The target is a bacterial protein with an ArsR-type helix-turn-helix domain. The site spans two strands and neighbouring helices and loops, and the binder is a 119-residue nanobody.

Target sequence: MRRIVLEERARILRALGTGSRMQILEILKAGPLEVGALAQQIDISQSAVSQHLKVLKELNLVSDRRRSYFIYYSLNPQEFARLEEMMMAVCRISSERSLRRVRRERLSALRDQLKAELERVQQALSMLKEEEEA

Starting nanobody: QVQLVESGGGLVQPGGSLRLSCAASGSSFIPNNMGWYRQAPGEQRESVASMTRVGIPAYADSVKGRFTISRDNAKNTVALQMNSLKPEDTAVYYCHALTSLGGDLYDYWGQGTQVTVSS

Nothing here is measured: every structure and effect is a prediction. Numbering runs sequentially along each chain, without an antibody scheme. Each mutant is built on, and compared with, the best design so far, called the template.

## N33W

Problem: The binder's Asn33, in CDR1, only grazes target Leu33. After N33W, is binding more or less avid?

Solution: More avid, the prediction says, and this becomes the template. Trp33 lies against target Ile27, Ala30, Gly31, Leu33 and Gln41, and hydrogen-bonds to the backbone of Gly31 and Pro32. Its ring probably covers a hydrophobic patch that asparagine leaves open.

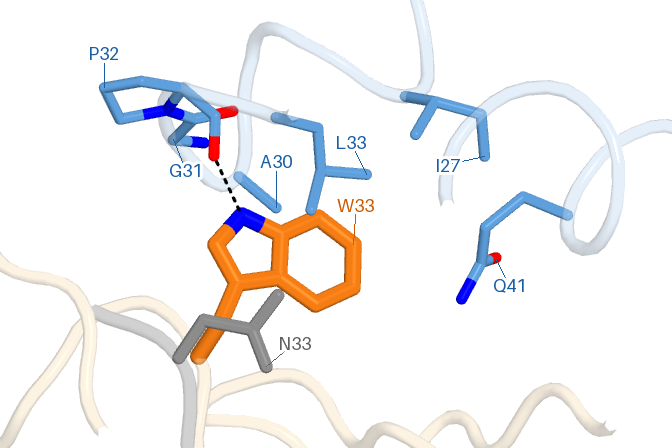
N33W, with the old side chain gray, the new one orange, and target Ile27, Ala30, Gly31, Pro32, Leu33 and Gln41 blue. The close-ups each come from a single predicted structure, whose polar contacts are dashed; the text follows the consensus of the predictions, so the two can differ.

## S50D

Problem: Ser50, in CDR2, brushes target Gln41. Is S50D worth ordering?

Solution: No, predicted binding drops sharply. No reliable pose emerges, perhaps because a charge is costly to bury here.

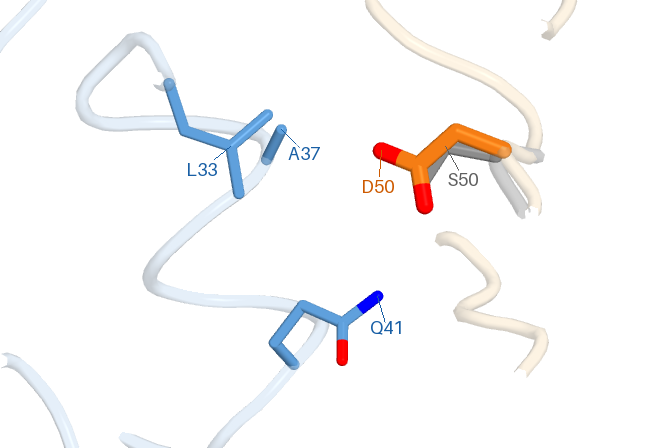
S50D laid onto the template's pose, near target Leu33, Ala37 and Gln41.

## D107E

Problem: Asp107, in CDR3, hydrogen-bonds to target Ser68 and Tyr72 and rests against the latter. Would D107E hold more firmly?

Solution: No, the modelled grip is similar, so Asp107 stays. Glutamate keeps target Tyr72 and touches Arg67 but loses the Ser68 bond. The retained charge may be what counts.

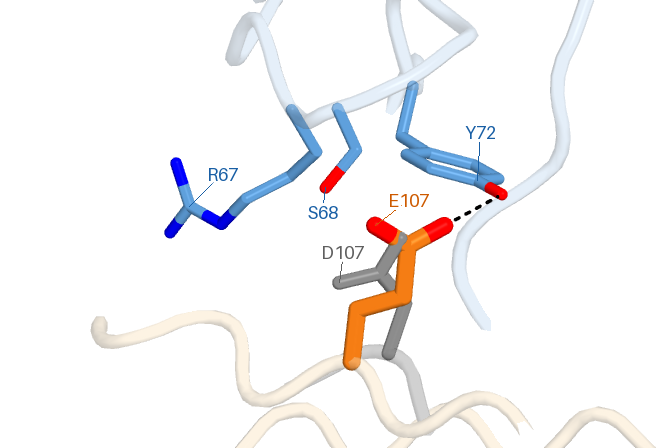
D107E beside target Arg67, Ser68 and Tyr72.

## D107S

Problem: How does predicted affinity change when D107S replaces that same partner of target Ser68 and Tyr72?

Solution: It falls steeply, leaving no trustworthy pose. Short, neutral serine probably cannot stand in for a carboxylate near target Arg67.

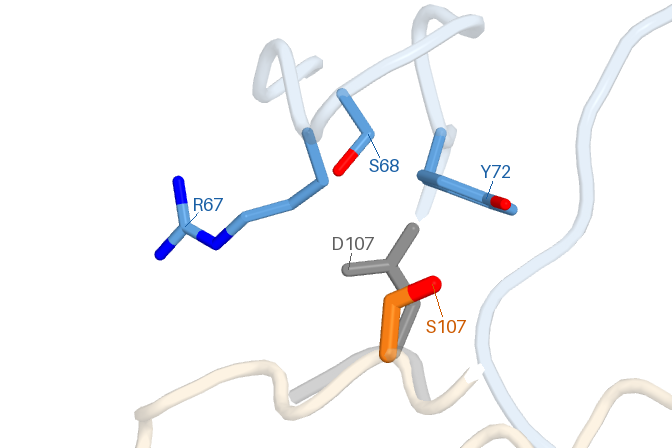
D107S with target Arg67, Ser68 and Tyr72.

## A58K

Problem: Ala58, in CDR2, sits against target Gln40 and Gln41. Is binding better with A58K?

Solution: No, it is predicted to be far worse. The mutant cannot be placed confidently, and lysine may simply be too long for the space.

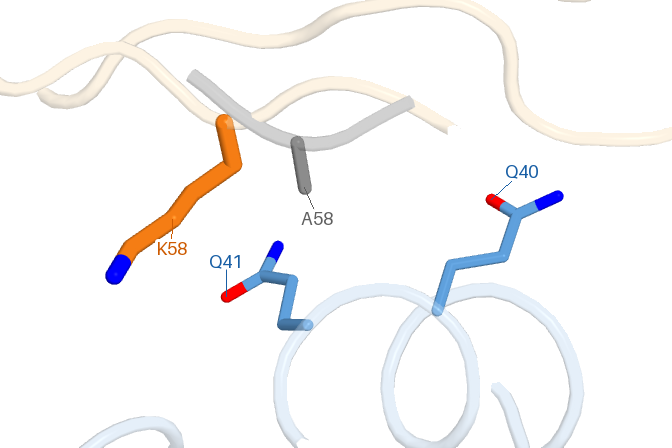
A58K beside target Gln40 and Gln41.

## L105I

Problem: Leu105, in CDR3, contacts target Pro32, Arg67 and Tyr72, and its backbone hydrogen-bonds to Arg67. Does L105I bind more or less avidly?

Solution: More avidly, by computation, and Ile105 joins the template. It keeps the backbone bond and packs against target Pro32, Arg65 and Tyr72. Binder Leu98 now reaches target Leu33, and binder Asp104 forms a salt bridge with Arg67. Branching nearer the backbone may settle the loop.

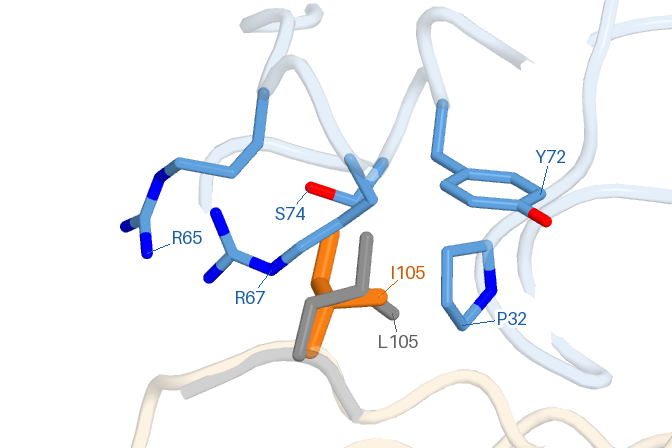
L105I among target Pro32, Arg65, Arg67, Tyr72 and Ser74.

## D104W

Problem: Asp104, in CDR3, makes salt bridges with target Arg65 and Arg67. Would D104W be a better mutant to order?

Solution: Predicted binding is about the same, so the template stands. Tryptophan only skims target Arg65, while binder Leu101 picks up target Met127. The salt bridges may be worth little, or the new contact may offset them.

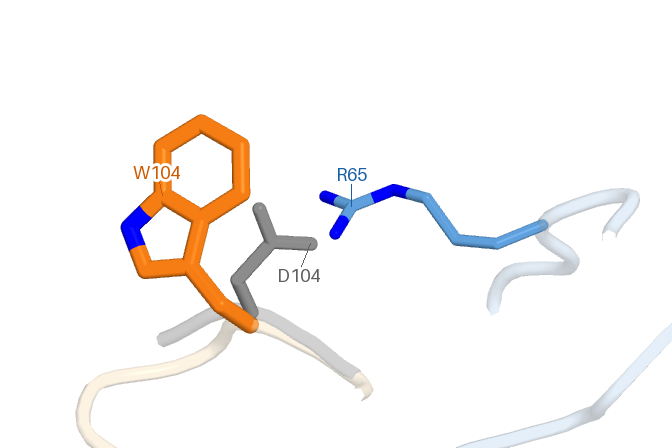
D104W near target Arg65, with the old binder laid onto the new pose.

## Y59E

Problem: Tyr59, in CDR2, scarcely reaches target Gln40. Would Y59E tighten the hold?

Solution: No, the computed hold is much as before, and Tyr59 stays. Glutamate is just as marginal a contact, suggesting a peripheral position.

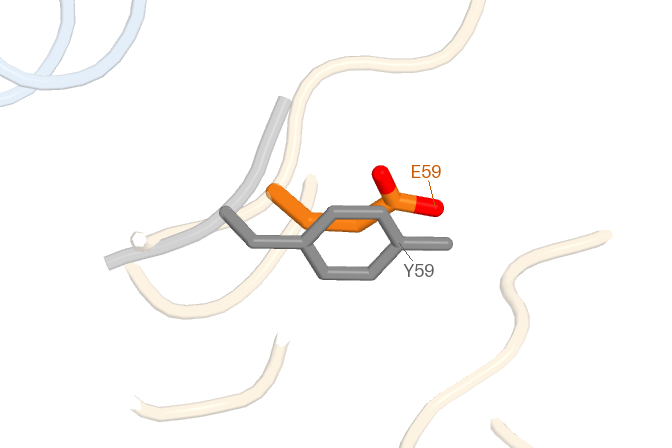
Y59E, with no target residue close enough to draw.

## W33F

Problem: Binder Trp33 covers the patch around target Leu33 and bonds to the backbone there. What does W33F do to predicted affinity?

Solution: It holds steady, and Trp33 stays. Phenylalanine keeps target Ala30, Gly31 and Leu33 but loses Ile27, Gln41 and the hydrogen bonds. Aromatic cover of the patch's centre seems to be enough.

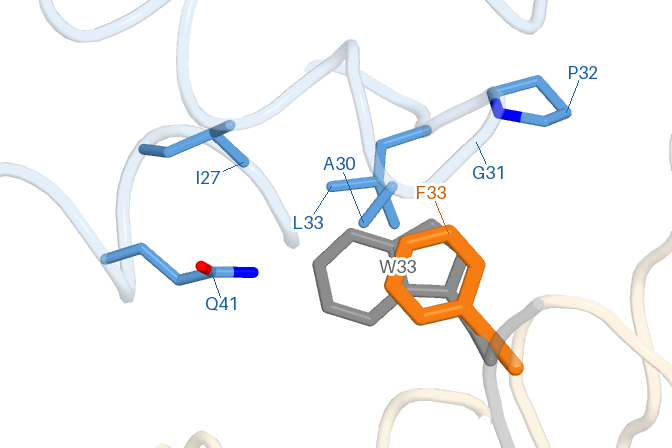
W33F with target Ile27, Ala30, Gly31, Pro32, Leu33 and Gln41.

## G103E

Problem: Gly103, in CDR3, lightly touches target Arg65. Does G103E bind better?

Solution: No, about the same in the model, so it is not kept. Glutamate also just grazes Arg65, and binder Asp104 loses its bridge to target Arg67. A nearby opposite charge apparently guarantees nothing.

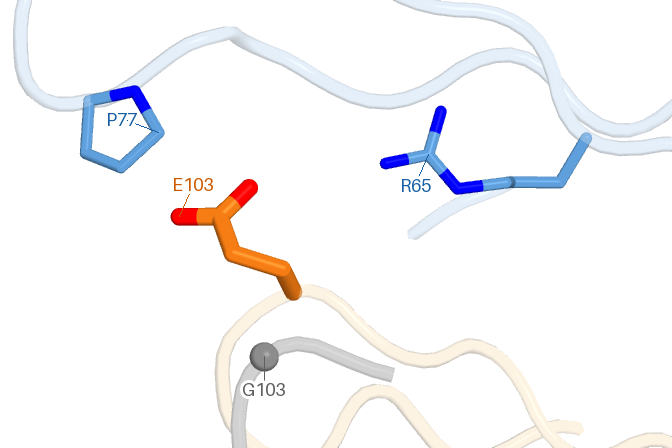
G103E near target Arg65 and Pro77.

## T52N

Problem: Thr52, in CDR2, makes glancing contact with target Ala30. After T52N, is binding more or less avid?

Solution: More avid, as modelled, and Asn52 enters the template. It touches Ala30 just as lightly, so the contacts do not explain the gain.

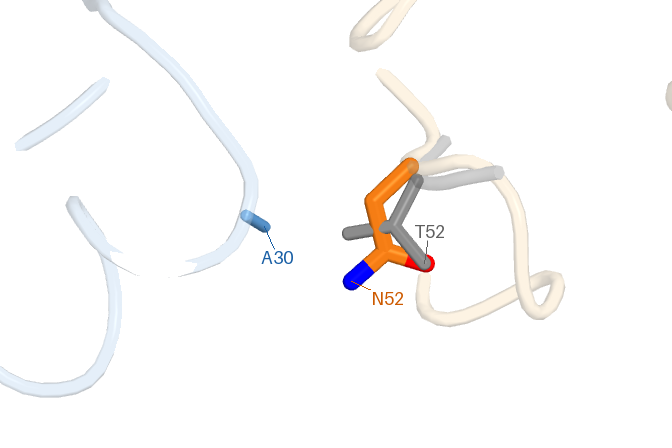
T52N beside target Ala30.

## N32F

Problem: Asn32, in CDR1, hydrogen-bonds to the backbone of target Ala30 and leans on Gly31. Should N32F go on the order?

Solution: No, expected binding is far worse. Phenylalanine meets target Gly31 and Pro32 but forfeits the hydrogen bond, while binder Ala58, Leu98 and Ser100 lose contacts. Its bulk may nudge the interface out of place.

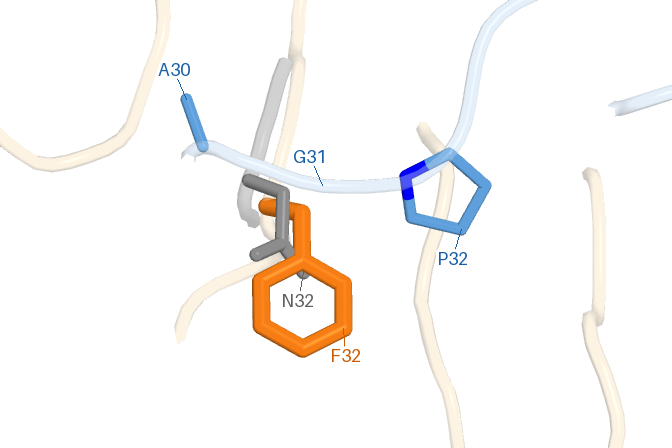
N32F with target Ala30, Gly31 and Pro32.

## D107Y

Problem: Binder Asp107 now lies against target Arg67 and Tyr72, bonding to Ser68 and Tyr72. Would D107Y grip more firmly?

Solution: No, the predicted grip is much weaker. Tyrosine keeps the packing but loses the hydrogen bonds. With glutamate tolerated and serine not, the position appears to need an acid.

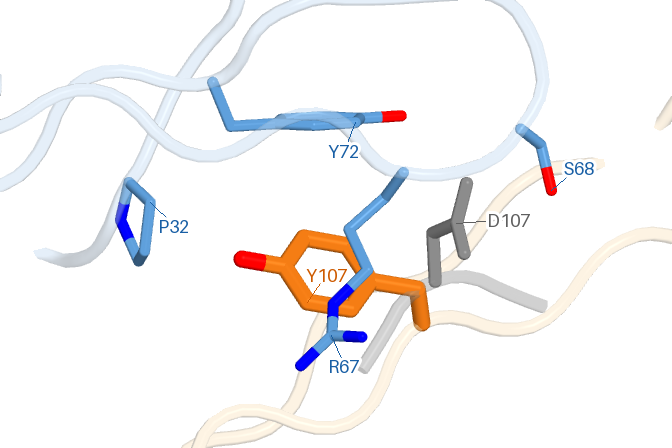
D107Y among target Pro32, Arg67, Ser68 and Tyr72.

## H96R

Problem: His96, in CDR3, touches and hydrogen-bonds to target Tyr72. How does predicted affinity respond to H96R?

Solution: It plunges, and no dependable pose is found. Long, charged arginine probably cannot reproduce histidine's compact fit.

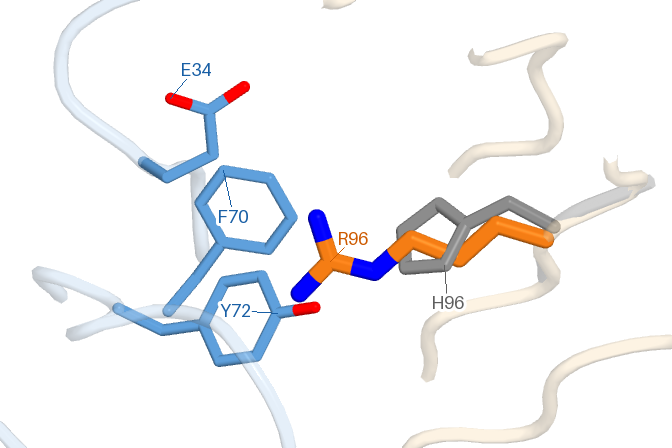
H96R laid onto the template's pose, near target Glu34, Phe70 and Tyr72.

## W33P

Problem: Binder Trp33 spans target Ile27, Ala30, Gly31, Leu33 and Gln41. Is binding better with W33P?

Solution: No, it is computed to be far worse. Proline hardly reaches target Pro32 and Leu33, and binder Asn32, Ala58 and Leu98 lose contacts. Unlike phenylalanine, it probably leaves the patch bare, and it may distort CDR1.

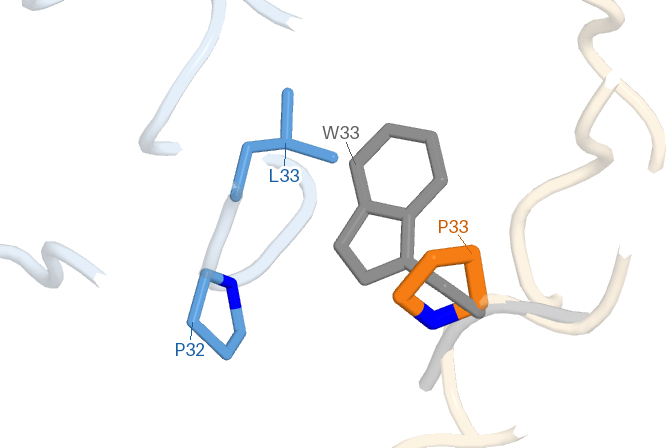
W33P near target Pro32 and Leu33, with the old binder laid onto the new pose.

## L98A

Problem: Leu98, in CDR3, nestles among target Pro32, Leu33 and Tyr72. Does L98A bind more or less avidly?

Solution: Much less avidly, the prediction says. Alanine only brushes Pro32 and Tyr72, likely leaving a gap in the hydrophobic centre of the interface.

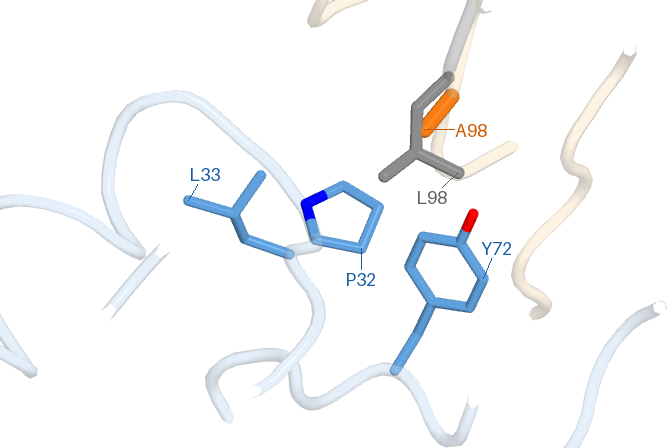
L98A with target Pro32, Leu33 and Tyr72.

## What this target wants

The best design carries N33W, L105I and T52N. It is predicted to bind far better than the start, with a confidently modelled interface.

Final nanobody: QVQLVESGGGLVQPGGSLRLSCAASGSSFIPNWMGWYRQAPGEQRESVASMNRVGIPAYADSVKGRFTISRDNAKNTVALQMNSLKPEDTAVYYCHALTSLGGDIYDYWGQGTQVTVSS

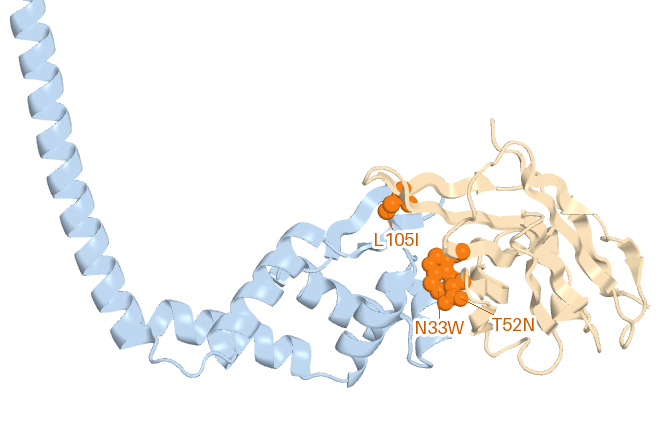
The final complex, with the target pale blue, the binder pale orange and the changed side chains as orange spheres.

The predictions favor hydrophobic cover around target Pro32, Leu33 and Tyr72: an aromatic ring at binder position 33, leucine at 98 and isoleucine at 105. Around these, they favor hydrogen bonds from binder Asn32 and His96, an acid at 107 and, for unclear reasons, asparagine at 52. Framework Tyr37, Arg45, Ser47 and Trp109 also contact the target, though no mutant tests them.

Binder positions 59, 103 and 104 accept the substitutions tried, without gain. The predictions argue against putting charged residues at 50, 58 or 96, bulk at 32 or proline at 33, and against shrinking Leu98 or removing the acid at 107.